The target was the Phage-Barnase-EndoU-ColicinE5/D-RelE like nuclease 3 domain-containing protein.

Target sequence: MDEDNFINVGVFREEFNKILGTDLPIEIIYQSKGLPTHMIKRQHYKCLKYINNISDIINNPDYIGVNPNESGISIEFVKKYNDNVMIGIKLNVEDNYLYVSTMHDITASKISNRLFSGRLKIFSNEIDNTSL

Starting minibinder sequence: NDGEKARRVEELFRQLRAALRRLRRLKNRVRAARRPSRRRREEFAREKAEIVAAIIDLLEQIHDVAGEPSESVLDQLSEVGETLWVLLVGN

The predicted pose of the binder on its target:
Amino acid sequence: MDEDNFINVGVFREEFNKILGTDLPIEIIYQSKGLPTHMIKRQHYKCLKYINNISDIINNPDYIGVNPNESGISIEFVKKYNDNVMIGIKLNVEDNYLYVSTMHDITASKISNRLFSGRLKIFSNEIDNTSL
Amino acid sequence: NDGEKARRVEELFRQLRAALRRLRRLKNRVRAARRPSRRRREEFAREKAEIVAAIIDLLEQIHDVAGEPSESVLDQLSEVGETLWVLLVGN
């Protein structure tokens, strides 16, 4: 992977597959050079201030889901900051890598509706084994 | 009119490039600070947030004025995106 054009922003973990009912590869997730331009052209300006939070969203999401409206595999990660931020992750089948395809804000109402429908699911890291 | 819109968009891009230069200068000052205090780190963070907010505001204004963007506007937006990659995400 060309380091000037891509950066490692996290690893897709087996916990995600278990919650989502998917079998995606346990591989590195990349952020490409084109993401800020995509956000600007799609008018996702507000999330430019969260562009360095992508790793935190992948590692510690509040909700995860599968986008049913896409051909191919499209995963959603949502984290609540002062704004509610969503990133989309896709698999590039030809070159076999996972990448952040989009990043934008999402309303609390839309989150609630997607939780109700089962499109989004609550996520928590597996911090098992309480010490009391 | 279209001529006024085009001239306004050009002015907004001039201001946007100035904001990007401010962000680059801030990045250079952060790099030059060897072991900044907590207070100095917080000052850098506040200045960065202000510049990014200004960039966002200018992008919103460009969208509002330009409407359907021309090829020239799209090329300039692409350049802005590449610059933001370097300044905010890249090394």

Every structure and outcome here came from a prediction, and none was measured at the bench.

The first mutant, p.Gly81Glu in binder helix 3, came out far behind the starting design in the prediction. Gly81 had lain just within reach of target Pro36, Thr37 and Ile40, and with glutamate the binder could no longer be placed reliably. The helix probably approached too closely here to admit a long, charged side chain.

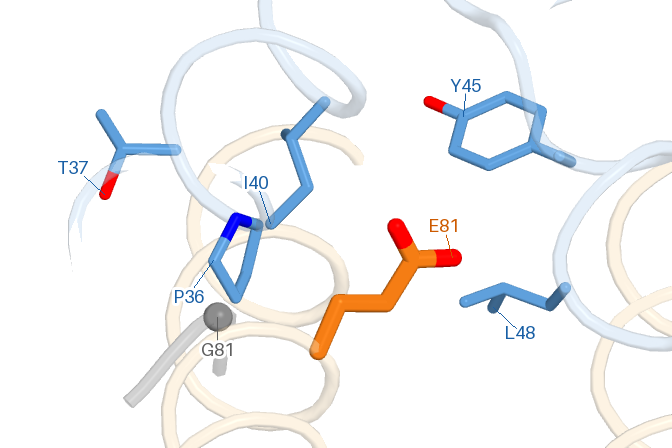
Close-up of p.Gly81Glu, with the old residue in gray, the new one in orange and target Pro36, Thr37, Ile40, Tyr45 and Leu48 in blue. Throughout, dashed lines are the polar contacts of just the one model drawn; some don't hold up in repeat predictions, and the text doesn't count them.

With p.Arg38Ala in helix 2, predicted affinity stayed about level. Neither side chain made a lasting contact with the target, so removing the charge apparently cost the interface nothing. The starting design remained the running best.

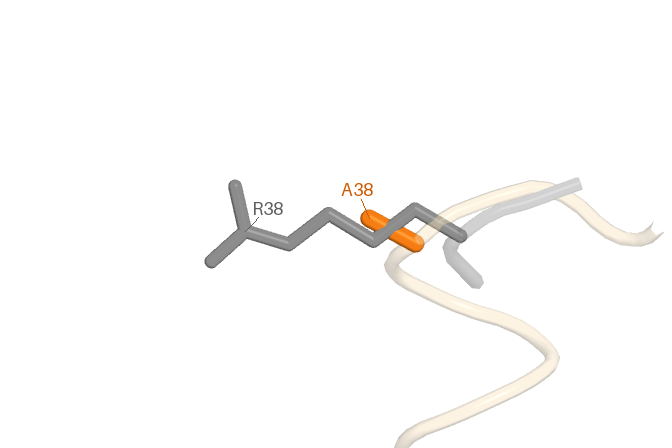
Close-up of p.Arg38Ala, with no target residue near enough to be drawn.

The substitution p.Val80Met in helix 3 was predicted to weaken binding. Both residues only grazed target Ile40, but binder Leu84 lost its contact with target Leu48, and binder Trp85 lost its hydrogen bond to the backbone of target Asp4. The longer side chain may have shifted the helix without adding anything of its own.

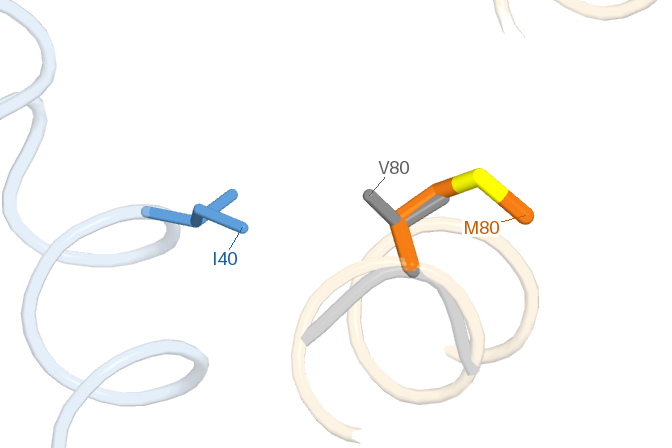
Close-up of p.Val80Met beside target Ile40.

Predicted affinity fell sharply with p.Ile56Tyr in helix 2. Isoleucine had nestled against target Tyr45 and Leu48, whereas tyrosine merely brushed Tyr45. Binder Val52, Glu60 and Leu84 also came away from target Lys49, Tyr45 and Leu48, respectively, suggesting that the ring was too bulky for this hydrophobic patch and pried the surfaces apart.

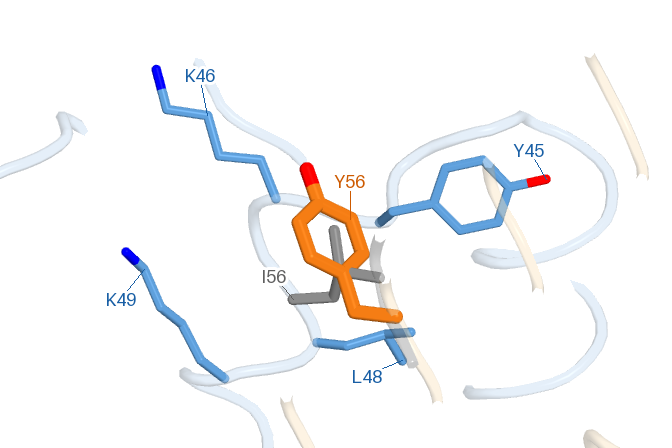
The p.Ile56Tyr site with target Tyr45, Lys46, Leu48 and Lys49.

In helix 3, p.Val89Gln gave a predicted loss. Valine had rested against target Ile7 and Ile51, and glutamine kept only Ile7. Binder Gly90 gained a backbone hydrogen bond to target Asn52, while the bond from binder Trp85 to target Asp4 disappeared. A polar amide was probably a poorer partner for the isoleucines.

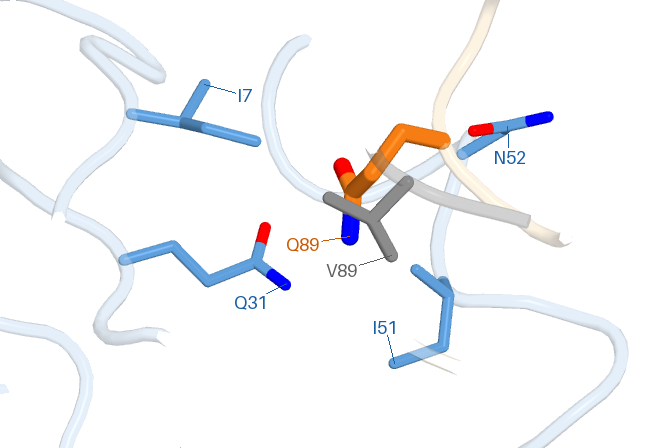
Close-up of p.Val89Gln with target Ile7, Gln31, Ile51 and Asn52.

The mutant p.Glu60His, in helix 2, roughly tied with the running best in the prediction. Histidine lay against target Tyr45 as glutamate had, so this contact did not seem to need a negative charge.

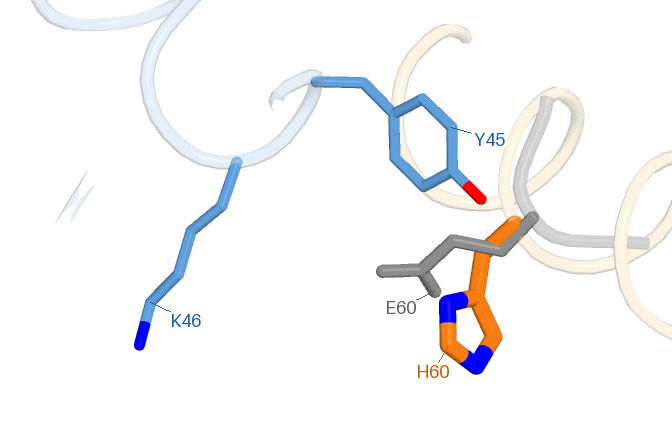
The p.Glu60His site with target Tyr45 and Lys46.

Predicted affinity hardly moved with p.His63Met in helix 2. Histidine had touched target Gln43 and Tyr45 and hydrogen-bonded to Gln43, while methionine retained only the Tyr45 contact. Binder Trp85 again lost its bond to target Asp4, which suggested that this loss alone did not explain the earlier setbacks.

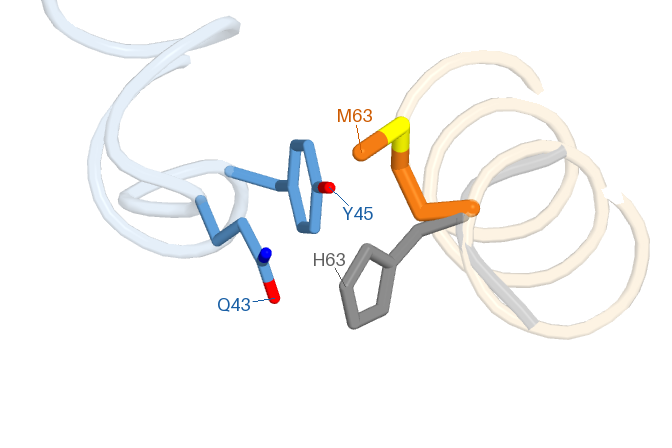
Close-up of p.His63Met with target Gln43 and Tyr45.

With p.Ser78Tyr in helix 3, predicted affinity decreased. Serine's hydrogen bond to target Lys41 gave way to a contact between the tyrosine and target Thr37. The small residue probably held its hydroxyl at a suitable distance for the lysine, and the new contact did not appear to compensate.

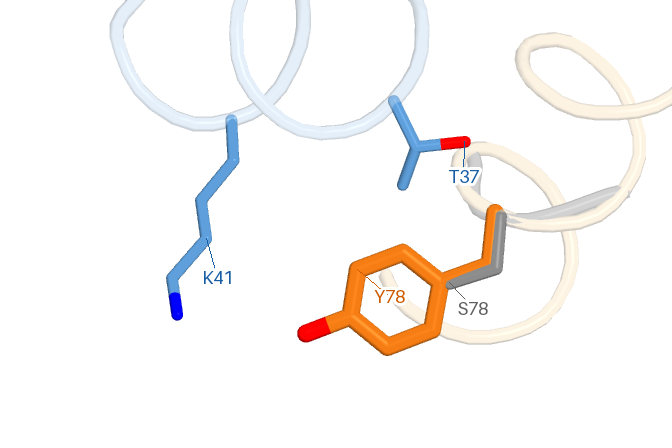
The p.Ser78Tyr site with target Thr37 and Lys41.

The substitution p.Gly81Arg brought a large predicted loss. Where glycine had skimmed target Pro36, Thr37 and Ile40, arginine left the complex without a dependable arrangement. Side chains of opposite charge had now fared alike, pointing to lack of room as the likely cause. The starting design was still the running best.

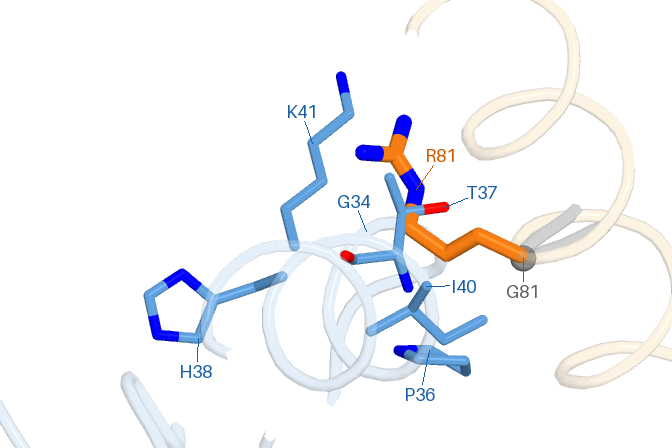
The p.Gly81Arg mutant laid onto the earlier design's pose, with target Gly34, Pro36, Thr37, His38, Ile40 and Lys41.

Predicted affinity rose with p.Gly90Leu, in the loop after helix 3. Glycine had made no lasting contact, whereas leucine settled against target Asp4 and Ile7. Covering the nonpolar isoleucine plausibly extended the interface enough to outweigh a contact lost between binder His63 and target Tyr45. This mutant became the running best.

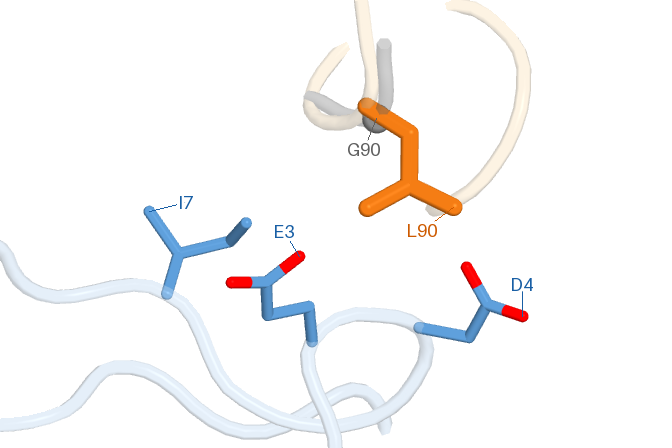
Close-up of p.Gly90Leu with target Glu3, Asp4 and Ile7.

Made on that background, p.Leu90Asn came out behind in the prediction. Asparagine only brushed target Glu3, Asp4 and Ile7, giving up leucine's closer fit against the latter two. As the side chains are similar in size, leucine's advantage probably came from its nonpolar surface. Leu90 was kept.

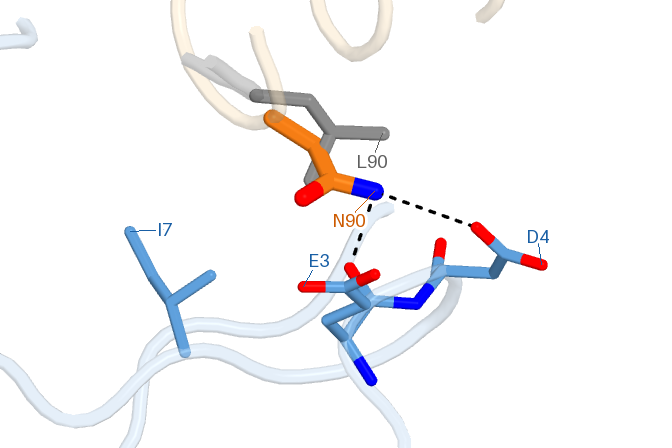
The p.Leu90Asn site with target Glu3, Asp4 and Ile7.

The substitution p.Glu60Leu left predicted affinity essentially unchanged and was not kept. Leucine preserved the contact with target Tyr45, while binder His63 regained that tyrosine and lost its hydrogen bond to target Gln43. A more hydrophobic residue offered no evident net benefit here.

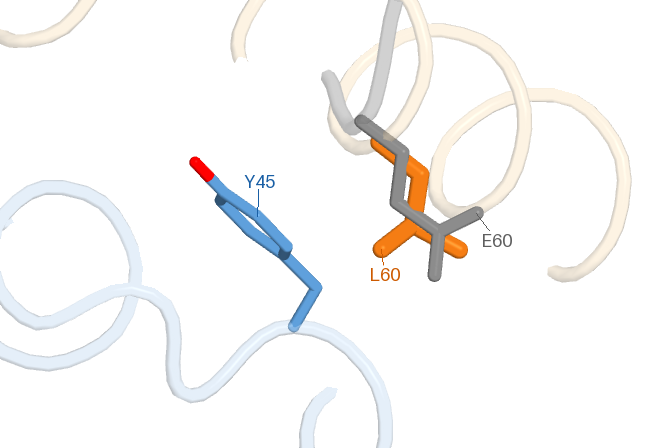
Close-up of p.Glu60Leu beside target Tyr45.

In helix 2, p.His63Phe was predicted to strengthen binding. In the running best, histidine had engaged only target Gln43. Phenylalanine gave up the hydrogen bond but lay against target Ile40, Gln43 and Tyr45, and binder Val89 traded target Ile51 for Gln31. A broad, hydrophobic ring probably filled this site better than polar histidine or flexible methionine, although methionine had been tried on the earlier background. Phe63 joined Leu90 in the running best.

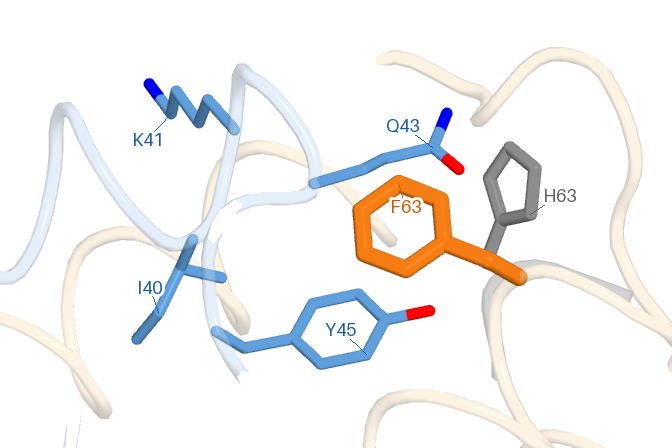
The p.His63Phe site with target Ile40, Lys41, Gln43 and Tyr45.

With p.Phe63Tyr, predicted affinity held steady. The ring still met target Gln43 and Tyr45, and a hydrogen bond to the backbone of target Ile40 replaced the packing against that residue. The exchange seemed about even, and Phe63 stayed.

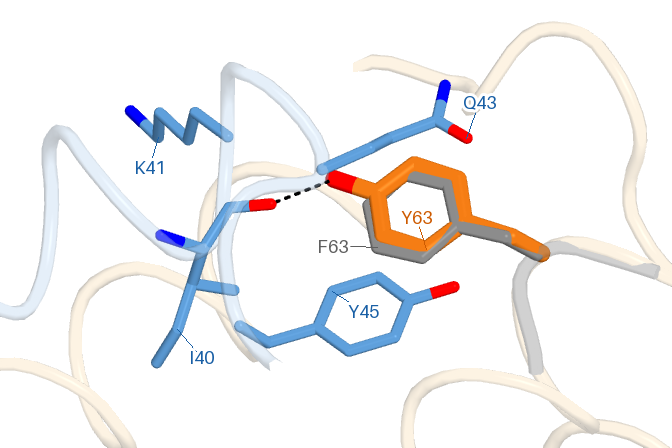
Close-up of p.Phe63Tyr with target Ile40, Lys41, Gln43 and Tyr45.

The mutant p.Glu82Leu, in helix 3, showed neither a predicted gain nor a loss and was set aside. Glutamate had only grazed target Thr37 in the running best, whereas leucine leaned on target Lys33. Binder Val89 switched from target Gln31 to Ile7, and binder Leu90 lost target Asp4, possibly offsetting the new contact.

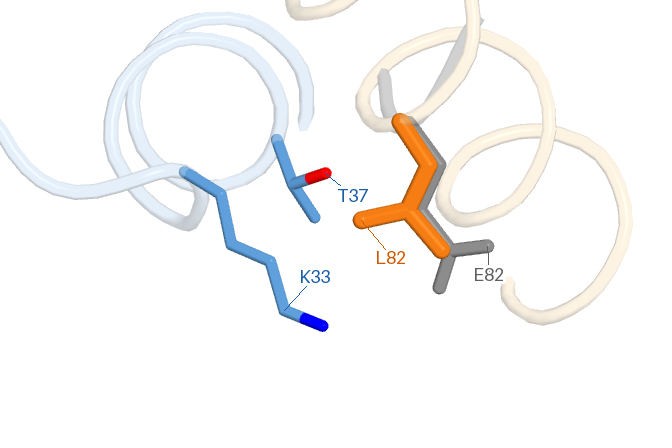
The p.Glu82Leu site with target Lys33 and Thr37.

Predicted affinity was much the same after p.Glu60Asp. The shorter acid stayed against target Tyr45 and added a hydrogen bond to it, while binder Val89 lost target Gln31. A new hydrogen bond may earn little when it replaces bonds to water. Glu60 was retained.

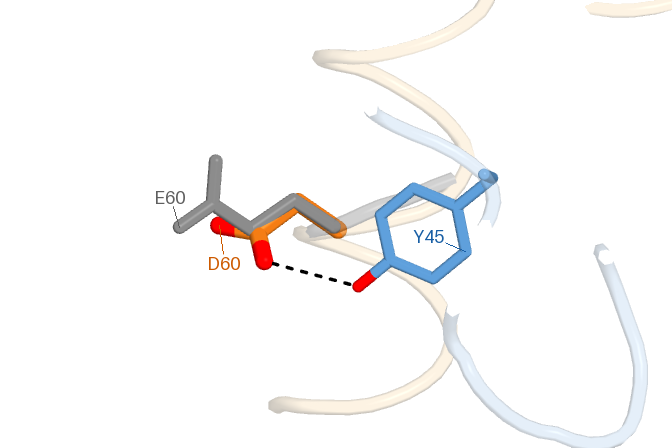
Close-up of p.Glu60Asp beside target Tyr45.

With p.Val52Phe in helix 2, predicted affinity fell. Valine had touched target Lys49, and phenylalanine reached Leu48 as well. Binder Val89 regained target Ile51, but binder Ile56 lost target Leu48, and binder Trp85 lost its packing against target Asp4 and Phe6. The ring may have displaced a well-fitted neighbor and tilted the binder.

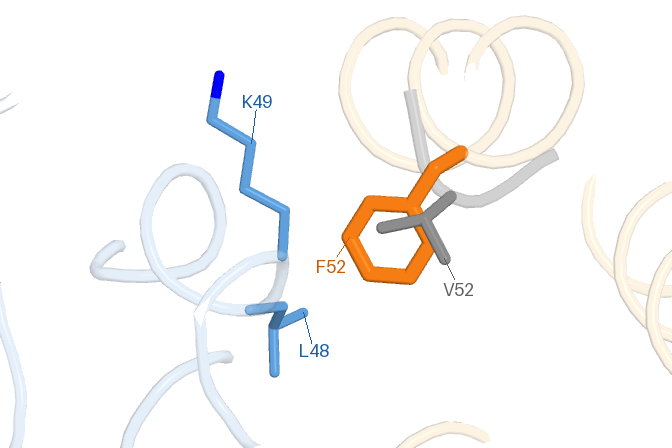
The p.Val52Phe site with target Leu48 and Lys49.

The loop substitution p.Leu90His came out about even in the prediction. Histidine kept the contact with target Asp4, lost Ile7 and hydrogen-bonded to the backbone of target Glu3. Binder Val89 moved from target Gln31 to Ile7 and Ile51. These gains may have compensated in a way that asparagine had not, and Leu90 remained.

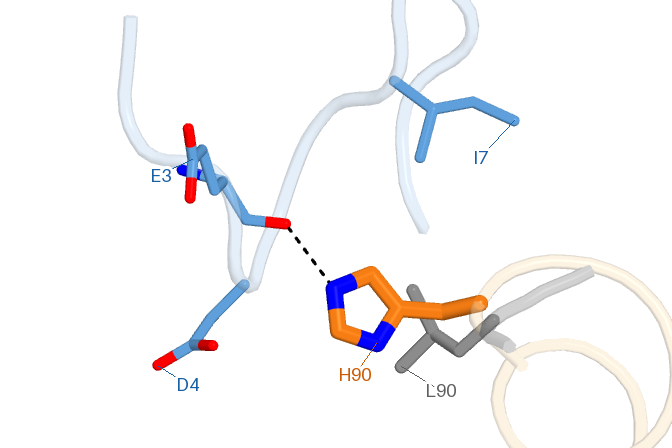
Close-up of p.Leu90His with target Glu3, Asp4 and Ile7.

The best design overall carried p.His63Phe and p.Gly90Leu. It came out far ahead of the starting design in the prediction, with a confidently modelled interface.

Final sequence: NDGEKARRVEELFRQLRAALRRLRRLKNRVRAARRPSRRRREEFAREKAEIVAAIIDLLEQIFDVAGEPSESVLDQLSEVGETLWVLLVLN

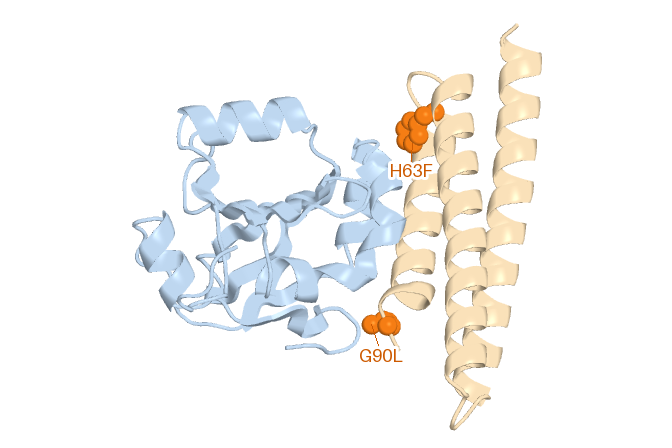
The whole final complex, with the target in pale blue, the binder in pale orange and the side chains from p.His63Phe and p.Gly90Leu as orange spheres.

Against this target, the predictions favored a closely fitted, largely hydrophobic face on helices 2 and 3. Binder Ile56, Leu59, Phe63, Leu77 and Leu84 covered the patch formed by target Ile40, Tyr45 and Leu48. Binder Trp85 lay among target residues Asp4 to Ile7, Gln31 to Lys33 and Pro36, and binder Leu88 met target Ile51 and Asn52. Of these binder positions only 56 and 63 were varied, so the importance of the rest was inferred from contacts.

The predicted gains came from an aromatic ring at binder position 63, where tyrosine matched phenylalanine, and from a side chain at 90 that lay against the target's N-terminal segment, where histidine matched leucine but asparagine did not. The predictions also favored keeping glycine at 81, the small hydrogen-bonding serine at 78, and compact, branched nonpolar residues at 52, 56, 80 and 89. Positions 38, 60 and 82 tolerated the substitutions tried. What the predictions disfavored most was a long, charged side chain at 81 or a bulky ring at 56, followed by added bulk at 52, 78 or 80 and a polar amide at 89.